An arginine projects from a helix in the peptidase M12B domain of human ADAMTS1 (a disintegrin and metalloproteinase with thrombospondin motifs 1), offering a binder both a charged tip and a long aliphatic stem. An 85-residue minibinder was varied against the surface around it. All structures were computed and each mutation's effect was inferred from the predicted interface, with nothing measured.

Target sequence: RYVETMLVADQSMAEFHGSGLKHYLLTLFSVAARLYKHPSIRNSVSLVVVKILVIHDEQKGPEVTSNAALTLRNFCNWQKQHNPPSDRDAEHYDTAILFTRQDLCGSQTCDTLGMADVGTVCDPSRSCSVIEDDGLQAAFTTAHELGHVFNMPHDDAKQCASLNGVNQDSHMMASMLSNLDHSQPWSPCSAYMITSFLDNGHGECLMDKP

Starting binder: LKYKQKYSTEEQLRILRQFAEESKDNPSMKSRFAMVVGLLEESQGEEDFDYDDGDDDDEDRVVMSLKVFRADASYIIDYYLKMRQ

A model of the two together, with the target as the first chain:
């Protein structure tokens, strides 16, 4: 499976990183992409970058606010204009990721690091993620939110209980920041959910090489 | 766009191990630095496709590699070195 990805950085990213921004994004993405090659995911998932957009003028991009859900919706509506509808088009991408320096908040707290809808990878109108850039953690947040895009729930979801056993806190889809199990970044539930999602035909857009 | 490591893999491993030791009071970050060390070690010897294809790149969006993108932390390291100033 190949995941054609567009990376987008808002004005706050451009102002903070300057001329090194594209290299920084590729560095973050390389870590996330390598996590998806770990055997614990039990699937062949290759993340590739087909486009990087840097928004120097915030008026030309989506509205980014501390409200993570609203920012995700704004970004996901905005990105549609940049994605050709045909997967045979050389500029087509399967998922879009927005990076921001904005502190993101959920409904209750401002400790939300990213957001994405679940099971959306082959739905061009919904295959989107937003990521707060805070250094190395942002690479792990990227992998986590892409996990949602691939239909992975949090590891403490009720449907994961029989698969994960007692350890629900040390894998990529943990609901809270925690120590990670280096030998098994992806939980059994994560591997099961992505496998079932792809086997049920929900990853058909990923079958073609870019 | 051509991706180029700013630091050799050996330099990255040394610096990331130092960052992990400096993060002993933050176990979450220590484990993440350590995981990146592992990812760099596991991907050592793999190469990402260099998209300089001999004819000037006439499409900016051409997929640069169909292989696993090699793990790299060069500009993450720079992020932390910059923050220390």
């Amino acid at each position: 499976r190949y995941v054609e990805t567009m990376l987008v950085a808002d004005q706050s990213m451009a102002e903070f990183h300057g001329s090194g921004l594209k290299h920084y994004l590729l560095t973050l993405f390389s870590v996330a992409a390598r996590l998806y090659k770990h055997p614990s995911i039990r699937n062949s998932v290759s993340l590739v970058v087909v486009k990087i957009l840097v928004i120097h003028d915030e008026q030309k991009g989506p509205e980014v606010t501390s409200n993570a859900a609203l920012t995700l919706r704004n970004f996901c509506n905005w990105q549609k204009q940049h994605n050709p509808p045909s997967d045979r088009d050389a500029e087509h991408y399967d998922t879009a990721i927005l990076f921001t320096r904005q502190d993101l908040c959920g409904s209750q707290t401002c400790d939300t690091l990213g957001m994405a809808d679940v099971g959306t990878v082959c739905d061009p109108s919904r295959s989107c993620s937003v990521i707060e850039d805070d250094g190395l953690q942002a690479a792990f947040t990227t992998a986590h939110e892409l996990g949602h895009v691939f239909n992975m729930p949090h590891d403490d979801a009720k449907q994961c209980a029989s698969l994960n056993g007692v350890n629900q806190d040390s894998h990529m889809m943990a609901s809270m920041l925690s120590n990670l199990d280096h030998s098994q970044p992806w939980s059994p539930c994560s591997a099961y959910m992505i496998t079932s999602f792809l086997d049920n035909g929900h990853g058909e857009c990923l079958m073609d090489k870019p | 766009l051509k991706y180029k490591q700013k630091y050799s893999t050996e330099e990255q491993l040394r610096i990331l191990r130092q960052f992990a030791e400096e993060s002993k009071d933050n176990p979450s970050m220590k484990s993440r630095f350590a995981m990146v060390v592992g990812l760099l070690e596991e991907s050592q010897g793999e190469e990402d496709f260099d998209y300089d294809d001999g004819d000037d790149d006439d499409e900016d969006r051409v997929v640069m590699s169909l292989k696993v993108f090699r793990a790299d932390a060069s500009y993450i390291i720079d992020y932390y070195l910059k923050m220390r100033q």

In the starting model, that arginine, target R34, formed a salt bridge with binder E46 and lay against binder L39. The binder's second helix also covered target L35, L136 and F140, while its third ran past target H23, Y24 and T27. Each round introduced mutations into the template, meaning the best binder up to that point.

## Round 1: E46S and L66E

Predicted affinity class for E46S with L66E: compromised. Serine at loop position 46 gave up the salt bridge to target R34. In the third helix, L66 had had no steady partner, whereas glutamate hydrogen-bonded to target Y2 and paired with target K209. The binder also shifted, so the loss could not be assigned to either mutation. Neither was kept.

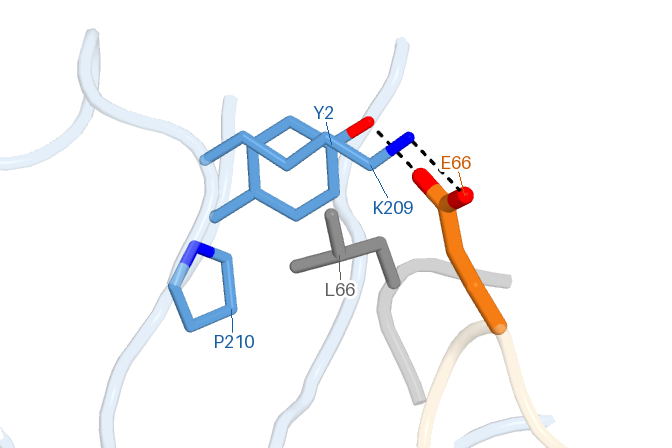
L66E beside target Y2, K209 and P210, with the old side chain gray, the new one orange and target residues blue. These views use one predicted model apiece and draw its polar contacts as dashes; some don't hold up in repeat predictions, and the text doesn't count them.

## Round 2: M29F and L39E

The predicted affinity of the M29F/L39E variant, set against the template, came out far behind. Position 29, in the second helix, only grazed target L136 with either side chain. L39 had rested against target R34 and L35; in a shifted pose, glutamate formed a salt bridge with that arginine and met target S30 and V31. Placing a charge on this partly nonpolar surface may have cost more than the bridge returned, although M29F could have contributed.

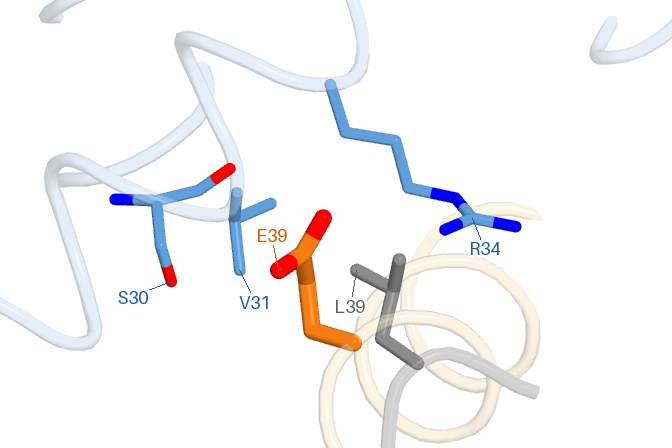
L39E with target S30, V31 and R34, the old binder overlaid on the new pose.

## Round 3: R32F and R61N

Modelled effect on affinity, R32F with R61N: beneficial. In the second helix, R32 had hydrogen-bonded to target Q137 and the S178 backbone while lying against F140 and L180. Phenylalanine settled among target V31, L136 and F140, a hydrophobic patch that plausibly suited an uncharged side chain better. Loop residue 61 left target E91 and only brushed the strand at V48 to V50.

The pose shifted, and binder D60 gained a backbone hydrogen bond with target K51. Neither mutation was tested alone, and both entered the template.

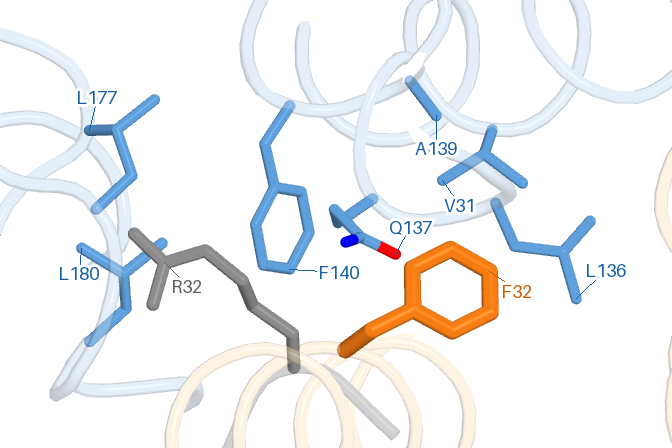
R32F among target V31, L136, Q137, A139, F140, L177 and L180.

## Round 4: D50Y

The D50Y variant was predicted to bind about as well as the template. The loop aspartate had made a salt bridge to target K37 and a hydrogen bond to S46, while tyrosine found no lasting partner. New contacts elsewhere, including binder F32 with target Q137, may have compensated. D50 stayed.

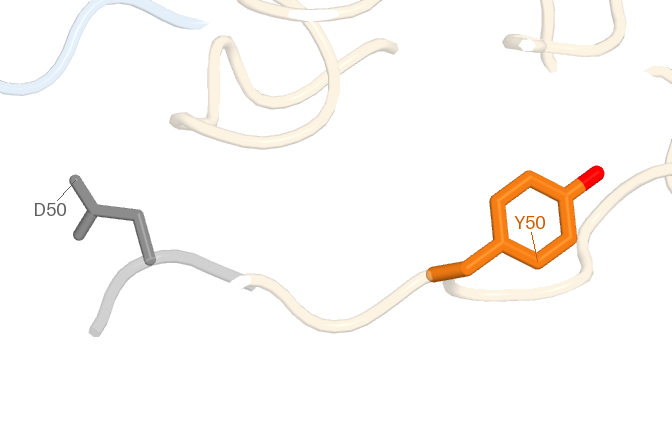
D50Y, with the old binder overlaid on the new pose and no target residue near enough to draw.

## Round 5: G38L and L39W

Predicted affinity class for G38L with L39W: compromised. Both sat in the second helix. Leucine leaned on target H182, which glycine had scarcely reached, and tryptophan added target V31 to the existing R34 and L35 contacts. However, binder M35 lost touch with target L180 and P185, suggesting that the added bulk disturbed the seating of the helix. The pair was dropped.

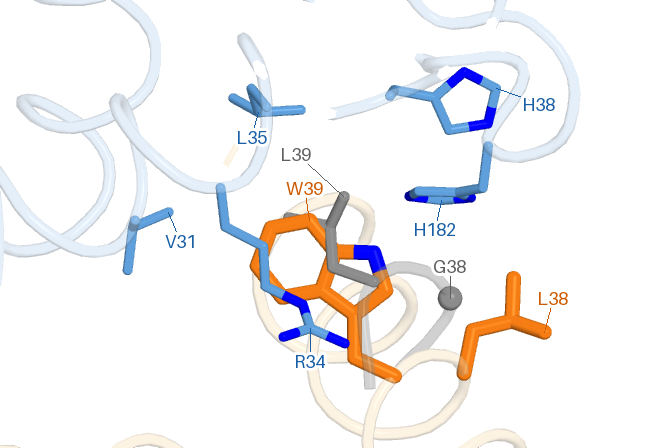
L39W and G38L with target V31, R34, L35, H38 and H182.

## Round 6: Y3F and L66F

The computed affinity of the Y3F/L66F variant came out even with the template's. Near the binder's N-terminus, residue 3 exchanged a glancing contact with target H23 for one with L26. Residue 66 lay against target R34 as either leucine or phenylalanine, so the ring found no new partner. Neither mutation was retained.

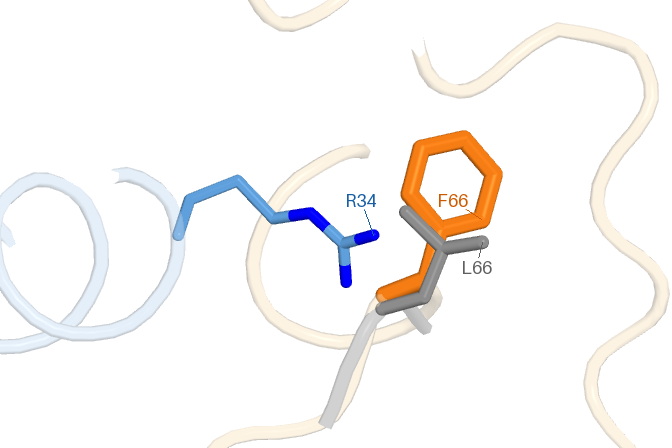
L66F beside target R34.

## Round 7: M64W and D72T

Expected effect on affinity, M64W with D72T: detrimental. Loop residue M64 had nestled against target F29, S30, A33 and L47, making a backbone hydrogen bond with the last. Tryptophan spread to target L26, V48 and V49 but lost that bond, and binder D60 lost its links to target K22, K51 and I52. In the third helix, threonine preserved aspartate's contacts with target T27 and S30. The likelier cause was therefore the large indole prying the loop off the target strand, though it was not isolated. The template stood.

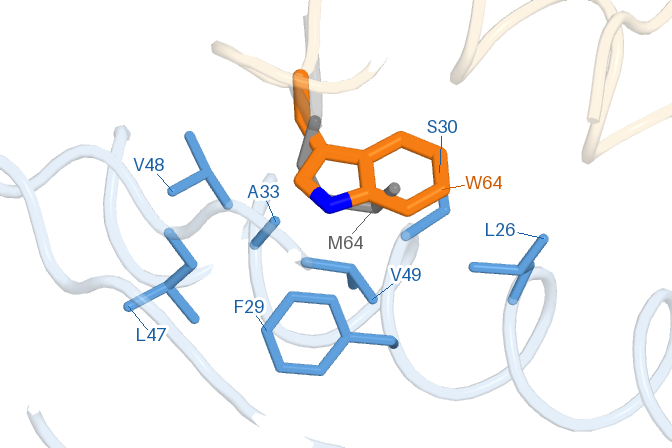
M64W with target L26, F29, S30, A33, L47, V48 and V49.

## Round 8: V62Y and M64L

The V62Y/M64L variant was expected to bind much as the template did. Tyrosine kept valine's contact with target L26 and its backbone bond to V49. Leucine occupied methionine's site at target F29, S30, A33 and L47, but without the backbone bond. Binder D60 again lost its links, so those losses alone probably did not explain round 7. Neither mutation was adopted.

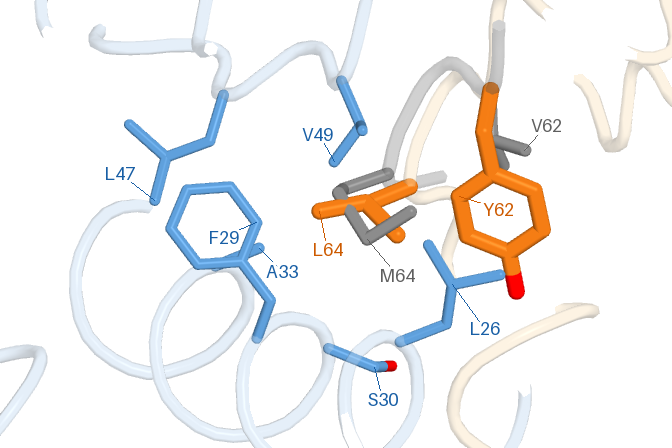
M64L and V62Y with target L26, F29, S30, A33, L47 and V49.

## Round 9: S28K and N61R

Predicted affinity class for S28K with N61R: improved. In the second helix, serine had skimmed target S178, and lysine made similarly faint contact with L113 and L177. Restoring arginine at 61 replaced a loose approach to the strand with a firm contact on target V50 and a hydrogen bond to the A90 backbone. Its longer reach offered the more obvious explanation, but the mutations were not separated. Both were carried forward.

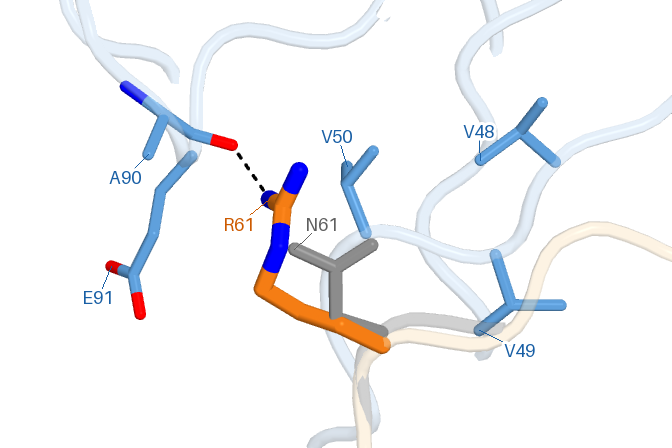
N61R with target V48, V49, V50, A90 and E91.

## Round 10: D50Y

The modelled affinity of the D50Y variant, set against the updated template, came out behind. Here aspartate had hydrogen-bonded to target Y2 as well as S46 and paired with K37, and tyrosine held none of them. The same mutation had been neutral in round 4, which suggested that this polar cluster's value depended on the rest of the interface. D50 was retained.

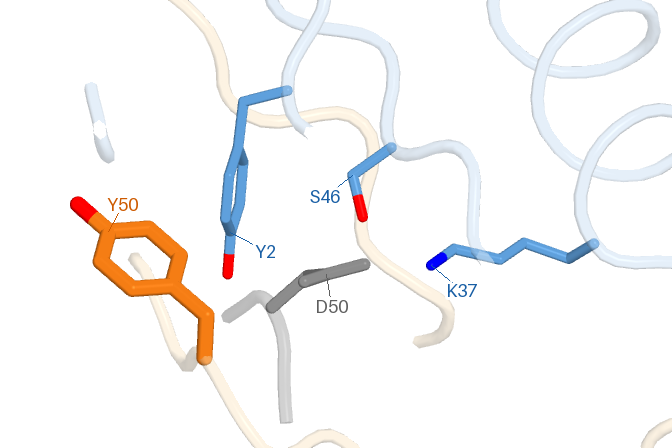
D50Y with target Y2, K37 and S46.

## Round 11: D72M

Predicted effect on affinity, D72M: slightly beneficial. Aspartate had touched target T27 and S30 and hydrogen-bonded to the serine. Methionine gave up that bond but extended along the target helix to H23 and L26. Either removing a partly buried charge or widening the nonpolar contact could have supplied the small gain. M72 joined the template.

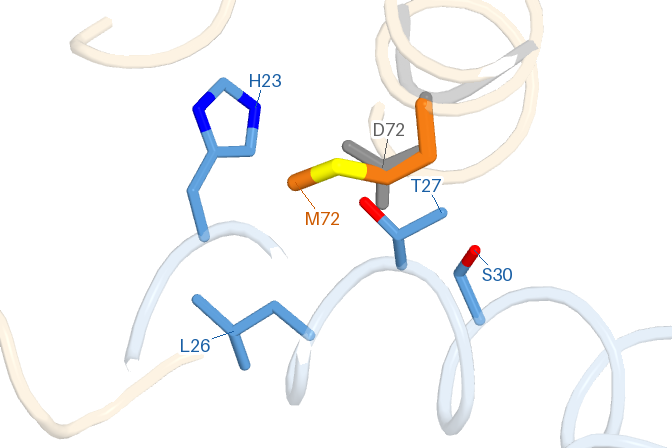
D72M against target H23, L26, T27 and S30.

## Round 12: F69W

The F69W variant was predicted to bind slightly less avidly than the template. From the third helix, either ring covered target S30, V31 and R34. Contacts lapsed elsewhere, including binder D50 with target S46 and binder M64 with target L26, perhaps because the larger ring required small adjustments. F69 stayed.

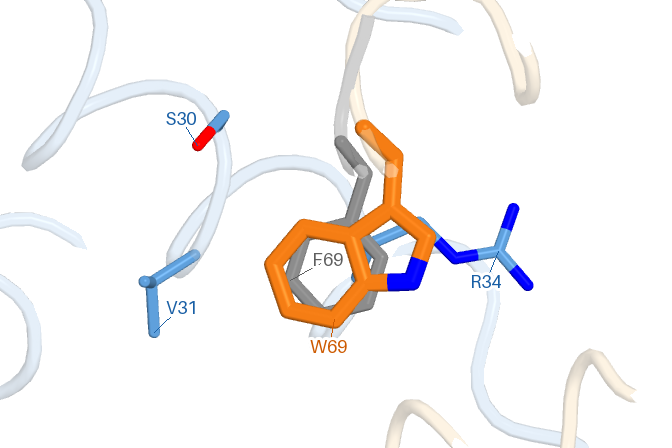
F69W against target S30, V31 and R34.

## Round 13: N26D and S31Q

Computed affinity class for N26D with S31Q: unaltered. Loop residue 26 had no stable target contact in either form. In the second helix, S31 had only skirted target F140 and L180, whereas glutamine pressed against both and hydrogen-bonded to the target backbone at L177, N179 and L180. Those bonds may merely have repaid the cost of displacing water and fixing a flexible side chain. Neither mutation was kept.

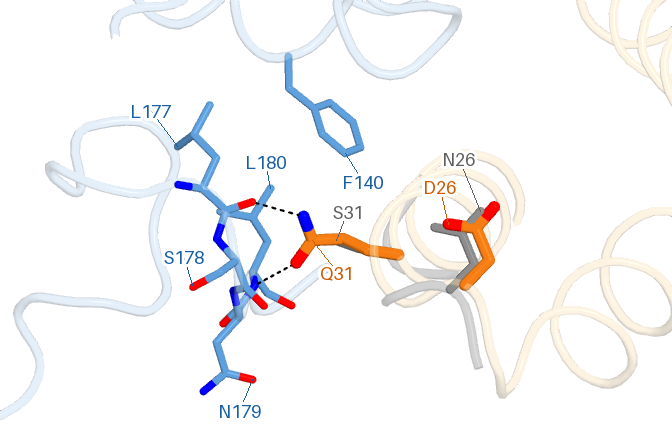
S31Q and N26D with target F140, L177, S178, N179 and L180.

## Round 14: M72A

The predicted affinity of the M72A variant came out level with the template's. Alanine retained target T27 but relinquished H23, L26 and S30, while binder L1 picked up target K22, H23 and L26. This suggested that round 11 owed more to removing aspartate than to methionine's reach, although the N-terminus may have compensated. The template kept M72.

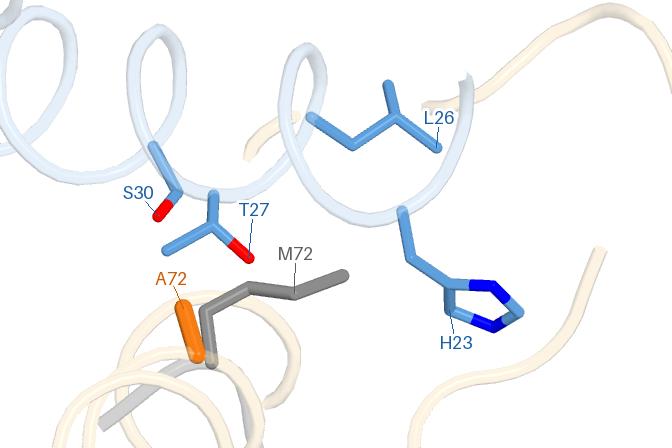
M72A with target H23, L26, T27 and S30.

## Round 15: M64L and M72R

Effect on affinity, M64L with M72R: none expected. Leucine lost methionine's contacts with target L26 and S30 but held F29, A33, L47 and V49, along with the backbone bond to L47. Arginine at 72 lay along the same target helix as methionine and added hydrogen bonds to H23 and T27. Its aliphatic stem apparently served as an adequate substitute. The template was unchanged.

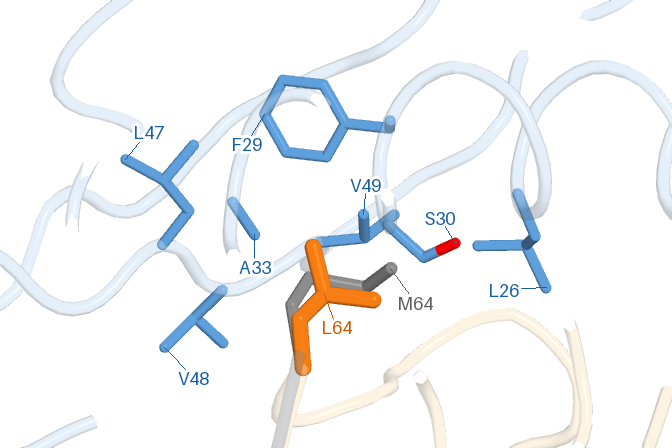
M64L with target L26, F29, S30, A33, L47, V48 and V49.

## Round 16: M72A and Y79L

The M72A/Y79L variant was expected to bind less avidly than the template. Alanine again touched only target T27. Farther along the third helix, leucine met target Y24 and L136, just as tyrosine had. Since M72A alone had been neutral, the loss pointed to Y79L, by itself or in combination, although its unchanged partners did not explain why. The pair was set aside.

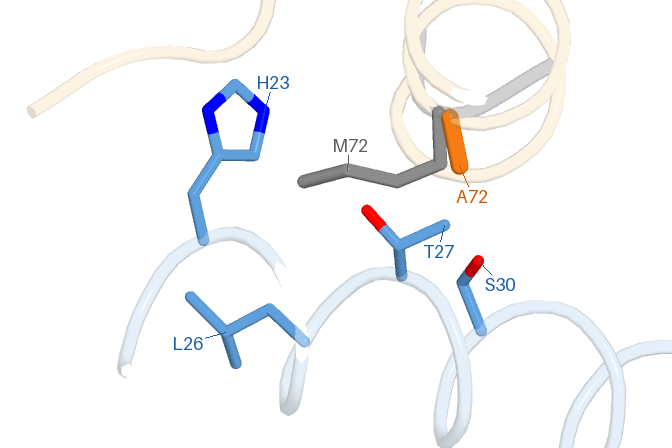
M72A beside target H23, L26, T27 and S30.

## Round 17: S31N

Predicted affinity class for S31N: unaltered. Where serine had made only marginal contact, asparagine rested on target L180 and hydrogen-bonded to the backbone of S178 and L180. As with glutamine, extra polar bonds to this stretch of the target brought no evident advantage, and S31 remained.

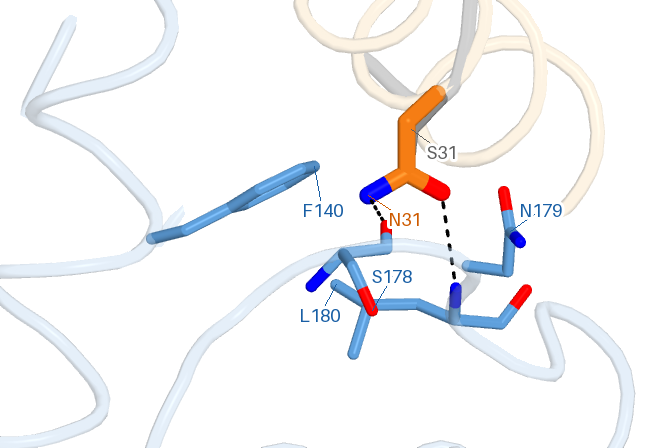
S31N with target F140, S178, N179 and L180.

## Round 18: G38L and D50M

The modelled affinity of the G38L/D50M variant came out even with the template's. Leucine again reached target H182, while methionine abandoned aspartate's bonds to target K37 and S46. Gains around the second helix, including hydrogen bonds from binder S31 to target H182, may have balanced that loss. Tolerance of G38L here also made L39W the likelier liability in round 5. Neither mutation advanced.

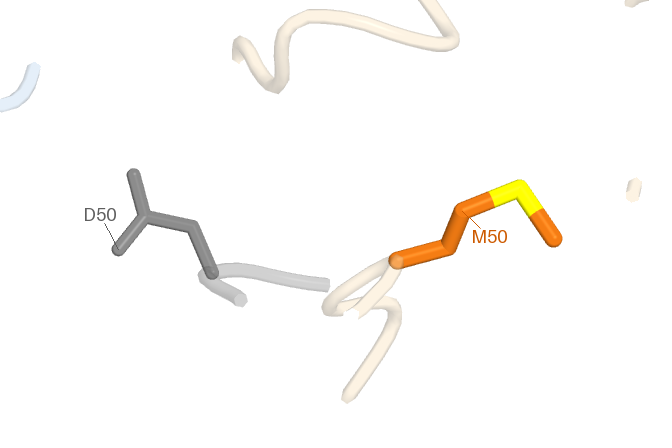
D50M, with the old binder overlaid on the new pose and no target residue within drawing range.

## Round 19: F32V and E46Y

Effect on affinity, F32V with E46Y: none expected. Valine stayed on target L136 and F140 while trading V31 for Q137, so a smaller hydrophobic side chain appeared sufficient. Tyrosine at 46 lost the salt bridge to target R34 and found no replacement. The bridge thus seemed dispensable in this setting. The template stayed as it was.

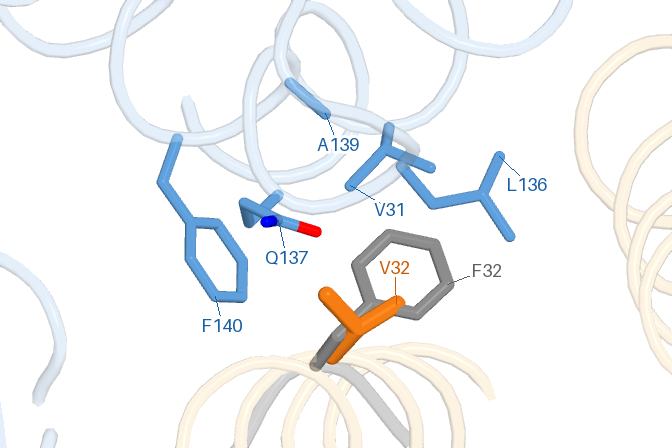
F32V among target V31, L136, Q137, A139 and F140.

## The resulting design and the target's preferences

The best design overall was the template from round 11, which carried S28K, R32F and D72M, with position 61 back at its original arginine. Its predicted binding was far better than the starting binder's.

Final binder: LKYKQKYSTEEQLRILRQFAEESKDNPKMKSFFAMVVGLLEESQGEEDFDYDDGDDDDEDRVVMSLKVFRAMASYIIDYYLKMRQ

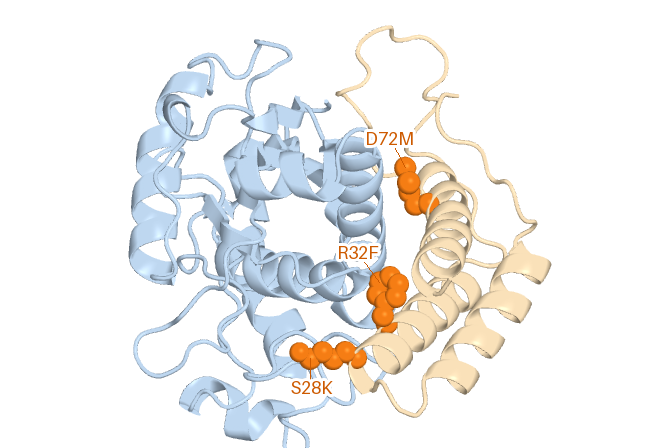
The final complex, with the target pale blue, the binder pale orange and side chains that differ from the start shown as orange spheres.

The predictions favored a nonpolar face on the binder's second helix: phenylalanine, or possibly valine, at 32 against target L136 and F140, M35 against target L35, F140 and L180, and leucine at 39 beside target R34. On the third helix they favored F69 over target S30, V31 and R34, and tyrosine at 79 against target Y24 and L136. Binder position 72 was permissive, with methionine slightly ahead of aspartate and the alanine and arginine variants keeping pace.

Along the target strand, the models favored a binder loop anchored by backbone bonds from positions 62 and 64 to target V49 and L47, with methionine or leucine at 64 and arginine at 61 reaching target E4 and A90. Aspartate at binder 50, facing target K37 and S46, was the safest choice, though its value varied with context.

The changes to avoid, by these predictions, were glutamate at binder 39 and tryptophan at 39, 64 or 69, although only the slight penalty at 69 was seen in isolation. Added hydrogen bonds from binder 31 earned nothing detectable. Overall, the models favored hydrophobic side chains sized to their sites over extra bulk or extra polar contacts.